A minibinder against a Lar family restriction alleviation protein: design review

The target is a Lar family restriction alleviation protein from Stenotrophomonas, possibly one domain of it. The binder is a minibinder of 88 residues. Everything said here about structure and binding comes from computation; nothing has been measured in the laboratory.

Target sequence: MSEIELKACPFCGGEAGIRKWQDEDLWSRNIVEWQKAHCTECDCEGISSCDGYDPDTIEAWNTRATQWQPIESAPKDGDILAWDGYDTRVTHWHTRPSGAGGWLEQIDQYEVIFWQPTHWQPLPAPPEESP

Starting binder sequence: NPPSFAETVTLIVDAVFIIAGLNGLELSESEYRRTERVVREMLRRGESSATMPVTAIDGGRLRRFRMVIEHEFLTPHRLRVRVLFFPQ

Structure prediction before any mutation:
């Protein structure tokens, strides 16, 4: 039998744990056991689930499978997470006054940092809009 | 790969116009060509900064500035350009 281990917290690296509780199901009147993963250090929490779907909650907590891809494959229509061999930063594609395109790291009224990252991955989806 | 000489010129000049816009300054196409010449010379001399006069529209009025352009490759893949405008 395979066993499911919790990965460390995706935000702080802290130890994860399982929190369990019981509640009465309004329709069946049966006692239903709920569980969720959580970080014991920063208190971030995963999705709550109940009887019969425990692996889904744990699997969702453990899902970290974004892979670095060559920058040439990056979408140009939104923000991405990018890496250049030294730093990882959020960036977006922009068209410069010359008409050329490029990745922008930083811009303010005093300076611009142009960036030529080598790899990218998607940003995490917001919890409310996408699983 | 680091940008070529020509690409570097274009990046720096683009930064000048981006930063001018963020400061509410509108530079003309003739100022673009002048800036490009100054940047090419700065790079040819191996200098990290250059200074030139510019005239810009600021709030609907023509004003003169002393513009200072600085650049630095932070890594082969990251180019920082700083631009300051000092009224005259």

The starting design meets the target with two elements, its first helix and its third strand. The strand adds to a target strand through backbone H-bonds: binder H77, L79, V81 and V83 pair with target Q116, F114, V112 and Y110. Around these pairs, R78 forms salt bridges with target D87 and E105, and R82 forms one with target E111. The helix lies across the same region. Its L11, A15, I18 and I19 cover a greasy patch that includes target V112 and F114, while F17 rests against target P97. D14 is the polar member of this face, with a salt bridge to target R96 and H-bonds to target S98. Farther along, L22 touches I107, D108 and Q109, and the side chain of N23 H-bonds to the backbone of Q109.

Each trial below changes the parent sequence, meaning the best design so far, which at first is the starting design. A variant becomes the new parent only if it is predicted to bind better.

Trial 1 makes one swap, F17Y on the first helix, and is predicted to bind about as well as the parent sequence, which is kept. F17 rests against target P97, and Y17 does the same. Tyrosine keeps the aromatic ring and adds a hydroxyl, which finds no recorded partner on the target. That probably explains why so little changes.

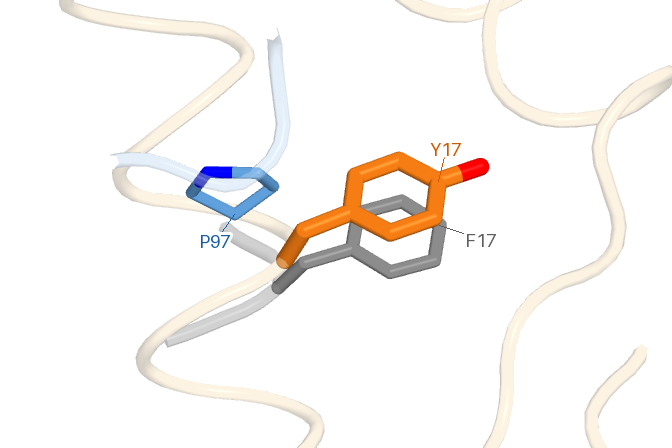
F17Y in close-up, with target residue P97. These views use one predicted model apiece and draw its polar contacts as dashes; only those that persist from model to model count as bonds in the text.

Trial 2 combines N1T, D14Y, R80F and V83I, and comes out behind in the prediction, so the parent sequence stands. The largest change in contacts is at D14. The aspartate's salt bridge to target R96 and its H-bonds to S98 disappear, and Y14 turns to target H94, T95, R96, G101 and F114 instead. F80 still covers E111 and I113, I83 keeps its backbone pairing with Y110, and residue 1 is marginal either way. Losing a negative charge beside R96 may be part of the cost, but the four swaps were not tested apart.

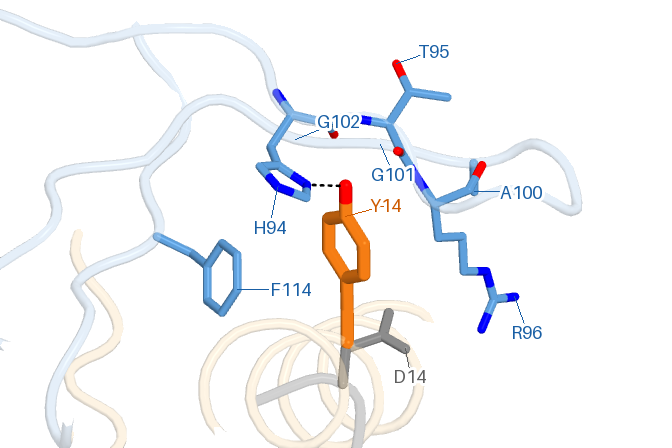
D14Y in close-up, with target residues H94, T95, R96, A100, G101, G102 and F114.

Trial 3 returns to position 17 with F17W, and the prediction barely separates it from the parent sequence, which is not replaced. W17 stays against target P97. Nearby, D14 loses its H-bond to the backbone of S98, and I18 loses its touch on P97. Tryptophan is larger but still aromatic and mostly greasy, so a similar contact with the proline is a plausible reason for the similar result.

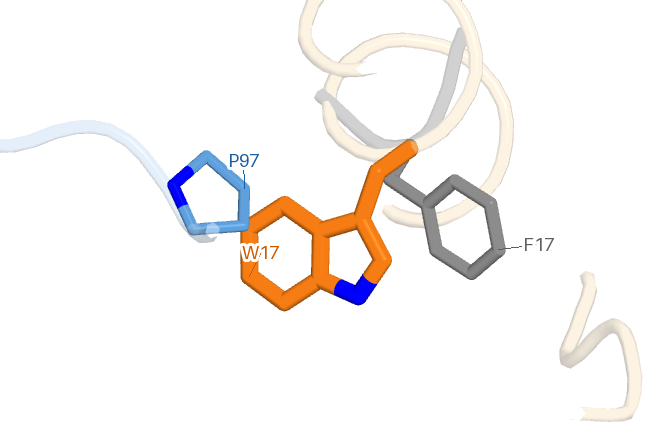
F17W in close-up, with target residue P97.

Trial 4 brings together I19R, L22T, H77Q and V83W, and is predicted to bind far worse; the parent sequence is retained. The variant is not placed confidently against the target, so its new contacts cannot be read. In the parent, I19 sits against target Y110, E111 and V112, L22 covers I107, D108 and Q109, and H77 and V83 both pair with the target strand. Putting a charged arginine where a greasy isoleucine meets V112 is a likely problem, though the trial cannot say how much each swap contributes.

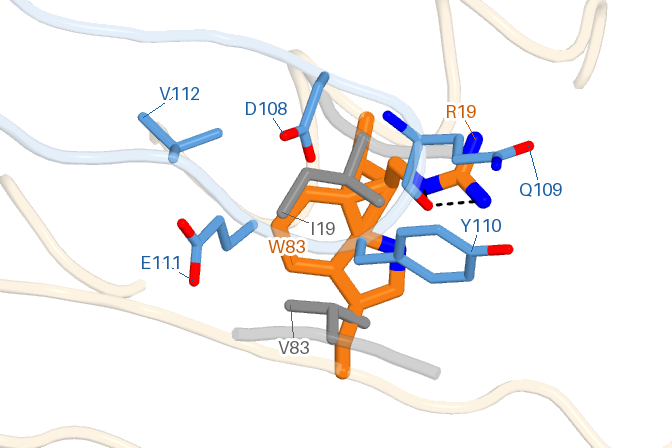
I19R and V83W in close-up, with target residues D108, Q109, Y110, E111 and V112.

Trial 5 also changes four residues, L11F, F17L, L22Y and H77F, yet it is predicted to bind about as well as the parent sequence, which remains in place. F11 keeps R96 and F114 and adds Q116. L17 still meets P97, and Y22 touches the same three target residues as L22 did. F77 keeps the backbone pairing with Q116 and gains Y86, but gives up the histidine side chain's H-bond to the Q116 backbone. The new side chains are all largely greasy and mostly hold the old contacts, which may be why the set is tolerated; small gains and losses could also be cancelling.

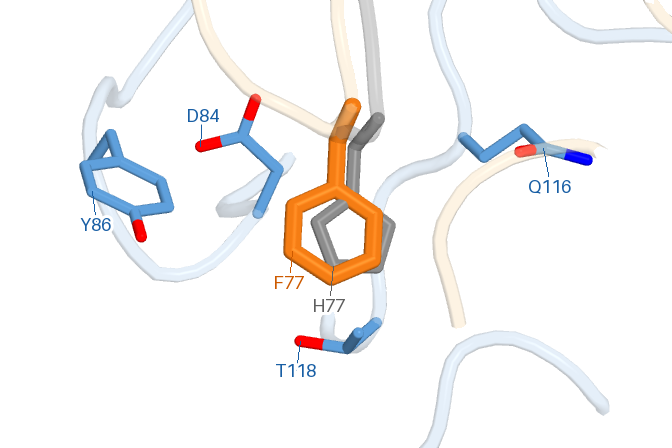
H77F in close-up, with target residues D84, Y86, Q116 and T118.

Trial 6 combines L11M, F17R, T75S and P76D. It is predicted to improve binding, and all four swaps are carried forward. M11 still covers target F114 but no longer touches R96. R17 keeps the contact with P97, now through a long, charged side chain. S75 loses the touch that T75 had on Y86, and D76 only grazes Q116. The recorded contacts do not grow, so they do not explain the gain, and none of the four swaps can be given the credit.

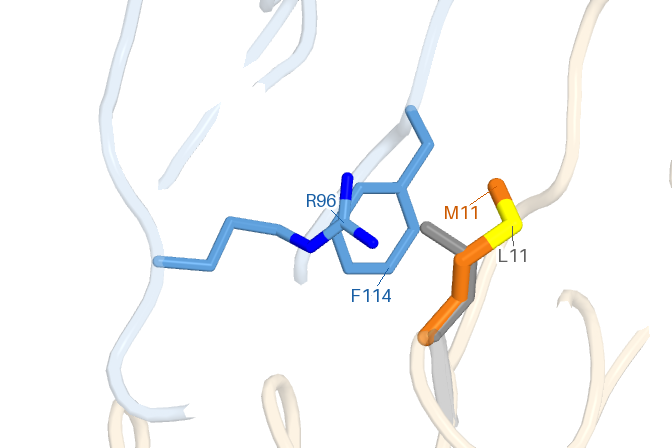
L11M in close-up, with target residues R96 and F114.

Trial 7 applies M11L, I18Y, L79V and L84P to this new parent sequence, and comes out far behind in the prediction. None of the four is kept. L11 still meets F114, and V79 keeps its backbone pairing but not its side-chain contact with F114. The larger shift is at position 18: Y18 leaves P97, holds V112, and reaches H94, L104 and Q106, with an H-bond to Q106. Meanwhile D14 loses its H-bonds to S98. A bulkier, more polar side chain in the middle of the helix face may disturb its neighbors, but this remains a guess with four changes at once.

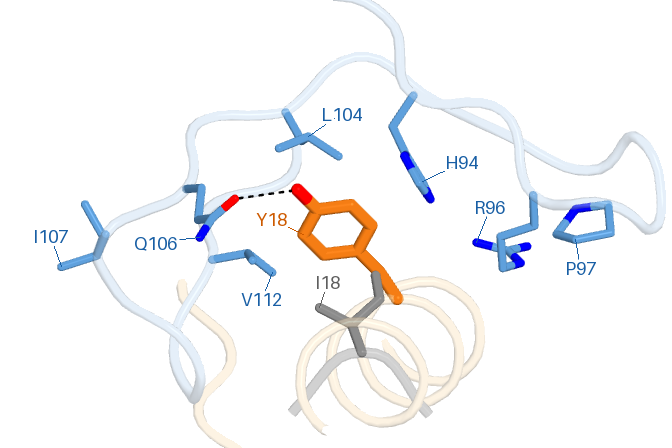
I18Y in close-up, with target residues H94, R96, P97, L104, Q106, I107 and V112.

Trial 8 tests M11S, R17F, V81Y and R82L together, and is predicted to bind far worse, so the parent sequence is unchanged. S11 still touches F114 and gains an H-bond to R96, while D14 loses its salt bridge to that same arginine. F17 stays on P97. Y81 keeps both the backbone pairing with V112 and the contact with F114. L82 moves from E111 to Y110, and R80 picks up a salt bridge with E111. Serine offers F114 much less greasy surface than methionine, a possible contributor, but the trial does not isolate it.

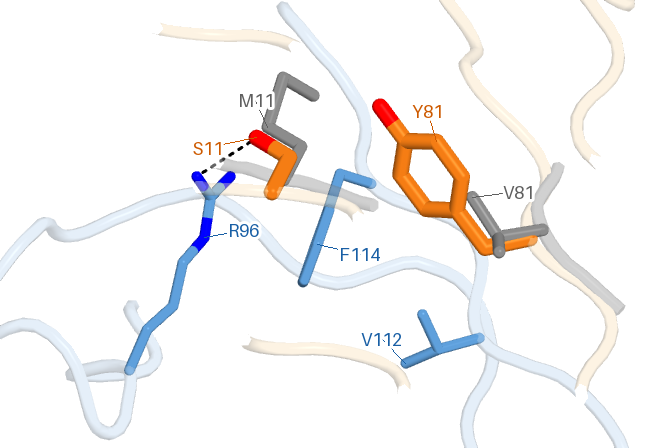
V81Y and M11S in close-up, with target residues R96, V112 and F114.

Trial 9 is the single swap G21A, and the prediction shows no real difference from the parent sequence, which carries on. Position 21 is on the first helix but has no steady contact with the target, before or after. Adding one small methyl group away from the interface would be expected to matter little.

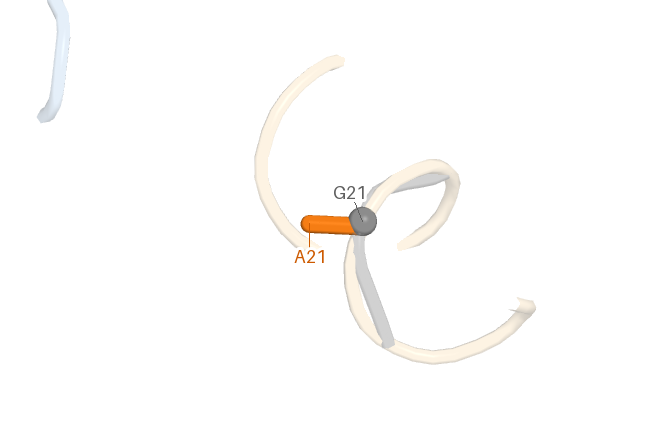
G21A in close-up, with no target residue close enough to be drawn.

Trial 10 makes the single swap L79S on the third strand. It is predicted to bind about as well as the parent sequence, which is not replaced. S79 keeps the backbone pairing with target F114 but loses the leucine side chain's contact with it. Elsewhere, L74 loses I113, and R80 gains a salt bridge with E111. The kept backbone pairing may explain why this swap from greasy to polar costs so little.

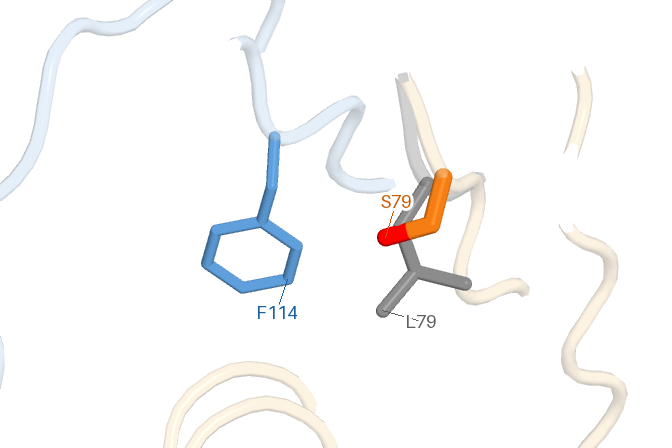
L79S in close-up, with target residue F114.

Trial 11 places a proline in the first helix with I12P. It is predicted to bind better than the parent sequence and becomes the new parent. Neither I12 nor P12 has a steady contact with the target. Around it, F5 gains Q116, D14 gains F114 and H77 exchanges D84 for T118, while D14 gives up its salt bridge with R96. Proline inside a helix usually carries a cost, because it lacks the backbone hydrogen that helices use. The contacts do not show why it helps here.

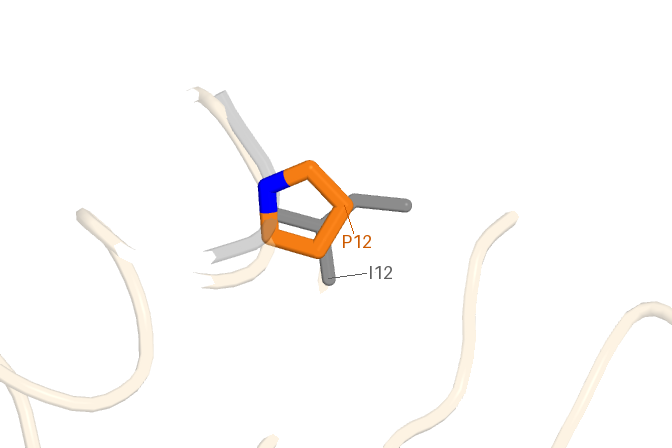
I12P in close-up, with no target residue close enough to be drawn.

Trial 12 combines I19M, L79G, V81M and V83I, and is predicted to impair binding severely; the parent sequence stays. The model gives no reliable placement for the variant, so only the old contacts can be described. I19 covers Q109, Y110, E111 and V112, and the other three residues all pair with the target strand through their backbones. Glycine is flexible and favors strands poorly, so L79G may loosen that pairing, but the trial does not separate it from the other swaps.

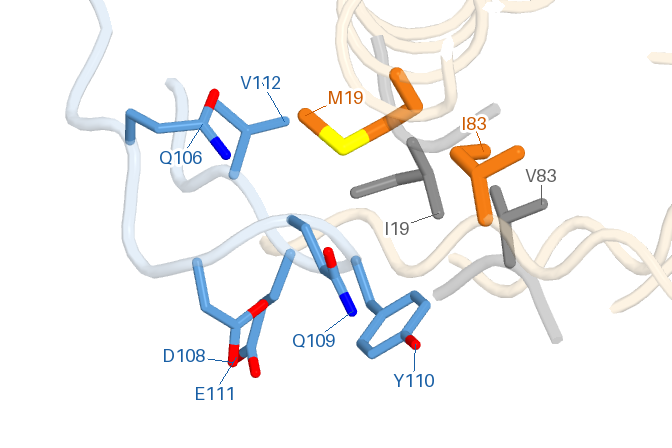
I19M and V83I in close-up, with target residues Q106, D108, Q109, Y110, E111 and V112.

Trial 13 is R82I alone, and it ends level with the parent sequence in the prediction, so R82 is kept. The arginine lies against target E111, whereas I82 only grazes Y110 and E111. Giving up a positive charge beside a glutamate might be expected to hurt, yet no salt bridge is recorded for R82 in this parent, which may be why the loss is small.

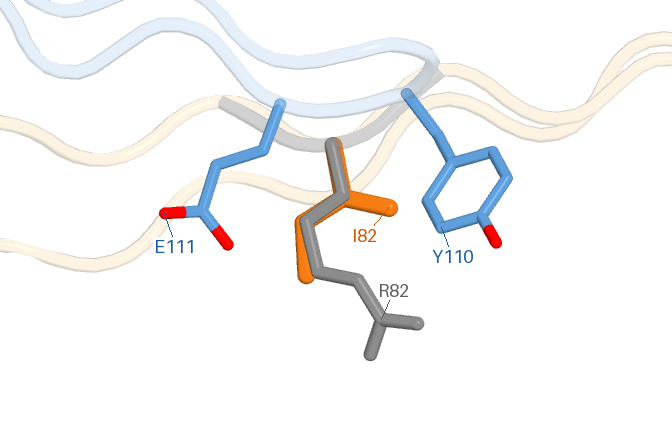
R82I in close-up, with target residues Y110 and E111.

Trial 14 is G59D, in a loop away from the target, and it is predicted to bind neither clearly better nor clearly worse than the parent sequence, which is kept. Neither residue has a steady contact with the target. R82 gains a salt bridge with E111 and a contact with Y110 in this model, but the prediction does not reward them noticeably.

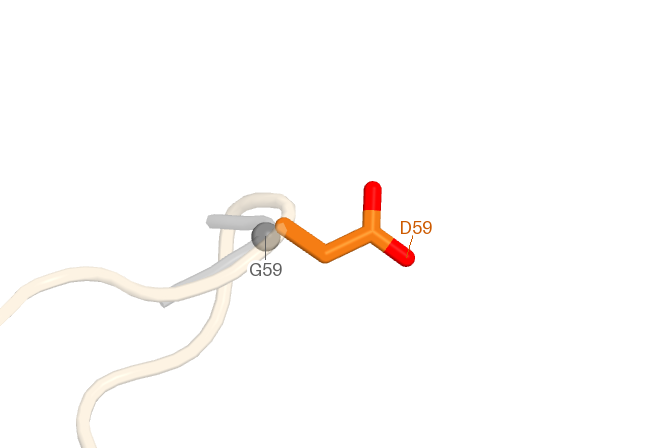
G59D in close-up, with no target residue close enough to be drawn.

Trial 15 is the single swap M11Y. It comes out behind in the prediction, and M11 stays. On paper Y11 makes more contacts, meeting R96 as well as F114 and H-bonding to Q116, and D14 regains its salt bridge with R96. In exchange, D14 loses F114, I19 loses Q109 and H77 loses T118. The bulkier, more polar tyrosine may suit the greasy patch at F114 less well than flexible methionine.

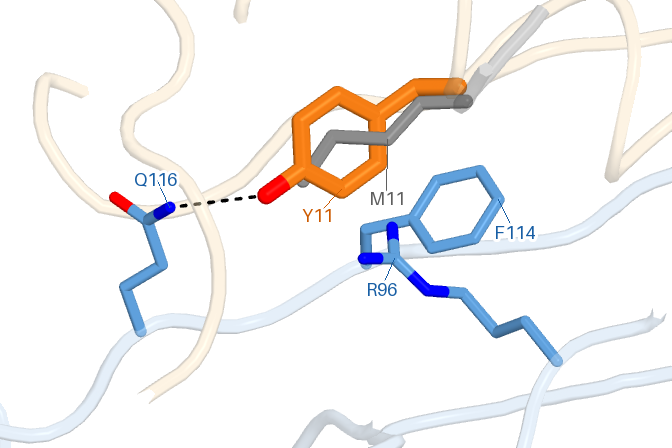
M11Y in close-up, with target residues R96, F114 and Q116.

Trial 16 joins P3S, F5M, R17Q and L84M, and is predicted to bind far worse, leaving the parent sequence in place. Once more the variant has no trustworthy placement. In the parent, F5 sits against Q116, R17 against P97 and L84 against Y110, while P3 has no steady contact. R17Q removes a positive charge and F5M an aromatic ring, but the contacts cannot show which swap does the damage.

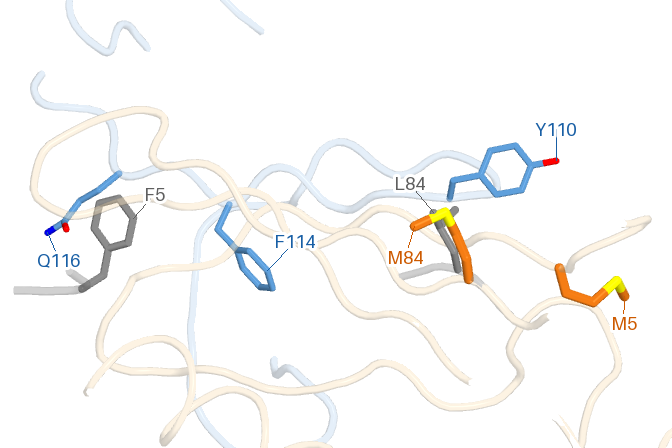
F5M and L84M in close-up, with the variant laid onto the earlier design's pose and target residues Y110, F114 and Q116.

Trial 17 is I19L, and it is predicted to bind about as well as the parent sequence, which is retained. L19 keeps Y110, E111 and V112 and loses only Q109. Leucine and isoleucine are equally greasy and of the same size, which fits the small effect.

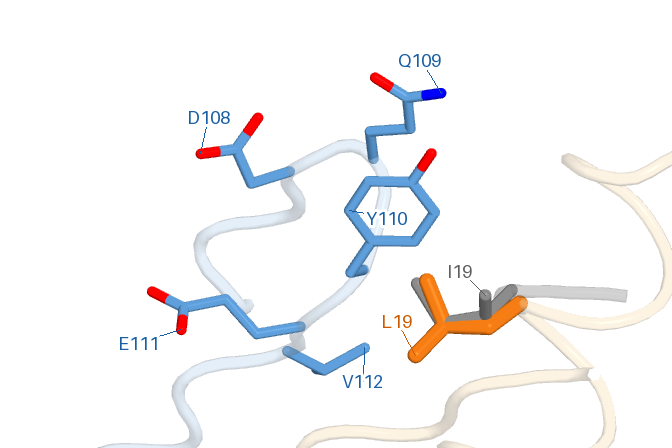
I19L in close-up, with target residues D108, Q109, Y110, E111 and V112.

The best design overall is therefore the parent sequence set by I12P in trial 11, which also carries L11M, F17R, T75S and P76D from trial 6. It is predicted to bind far better than the starting design, and its modelled interface is confident.

Final binder sequence: NPPSFAETVTMPVDAVRIIAGLNGLELSESEYRRTERVVREMLRRGESSATMPVTAIDGGRLRRFRMVIEHEFLSDHRLRVRVLFFPQ

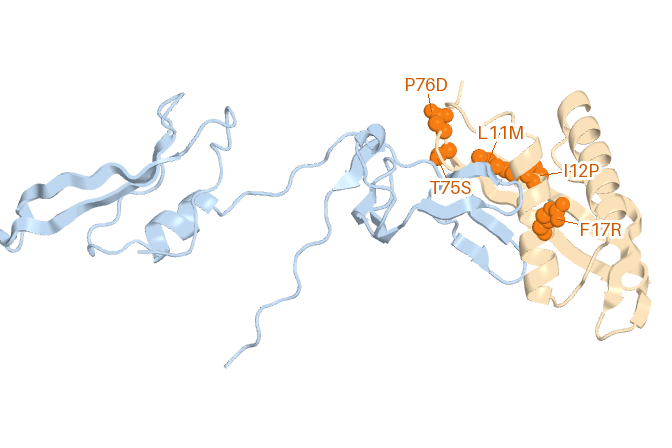
The whole final complex, with the target in pale blue, the binder in pale orange, and the side chains that differ from the start as orange spheres.

What this target wants from a binder, as far as the predictions go, is a strand that pairs with its own strand from Y110 to Q116 and a mostly greasy helix laid beside it. On the strand, the backbones of H77, L79, V81 and V83 do the pairing. The side chain at 79 can be serine at little predicted cost, so the pairing seems to matter more there than greasy contact with F114. Glycine at 79 appears only in a group that fares far worse, and is best treated with caution.

On the helix, position 11 faces F114, and the predictions favor methionine over tyrosine there. Serine is a doubtful choice, seen only in a poor group. Position 19 wants a greasy side chain against Y110 and V112: leucine serves about as well as isoleucine, while arginine and methionine occur only in groups predicted to do far worse. A15 and I18 complete this greasy face, and tyrosine at 18 is suspect but unproven. Position 17 rests against P97 and accepts tyrosine or tryptophan in place of phenylalanine; arginine belongs to the best design, though its own share of the gain is unknown.

Among the polar contacts, D14 is worth keeping for its H-bonds to S98. Its salt bridge with R96 looks optional, since it is absent from the final design and returns in the weaker M11Y variant. R78 is untested but sits well among the target's acidic D84 and D87. R82 beside E111 can be replaced by isoleucine with little predicted change. The proline at 12 is worth keeping even though its benefit is unexplained. The predictions also advise against judging a swap by its number of new contacts, and favor testing changes at the interface one at a time, because most of the large losses came from groups whose members cannot be told apart.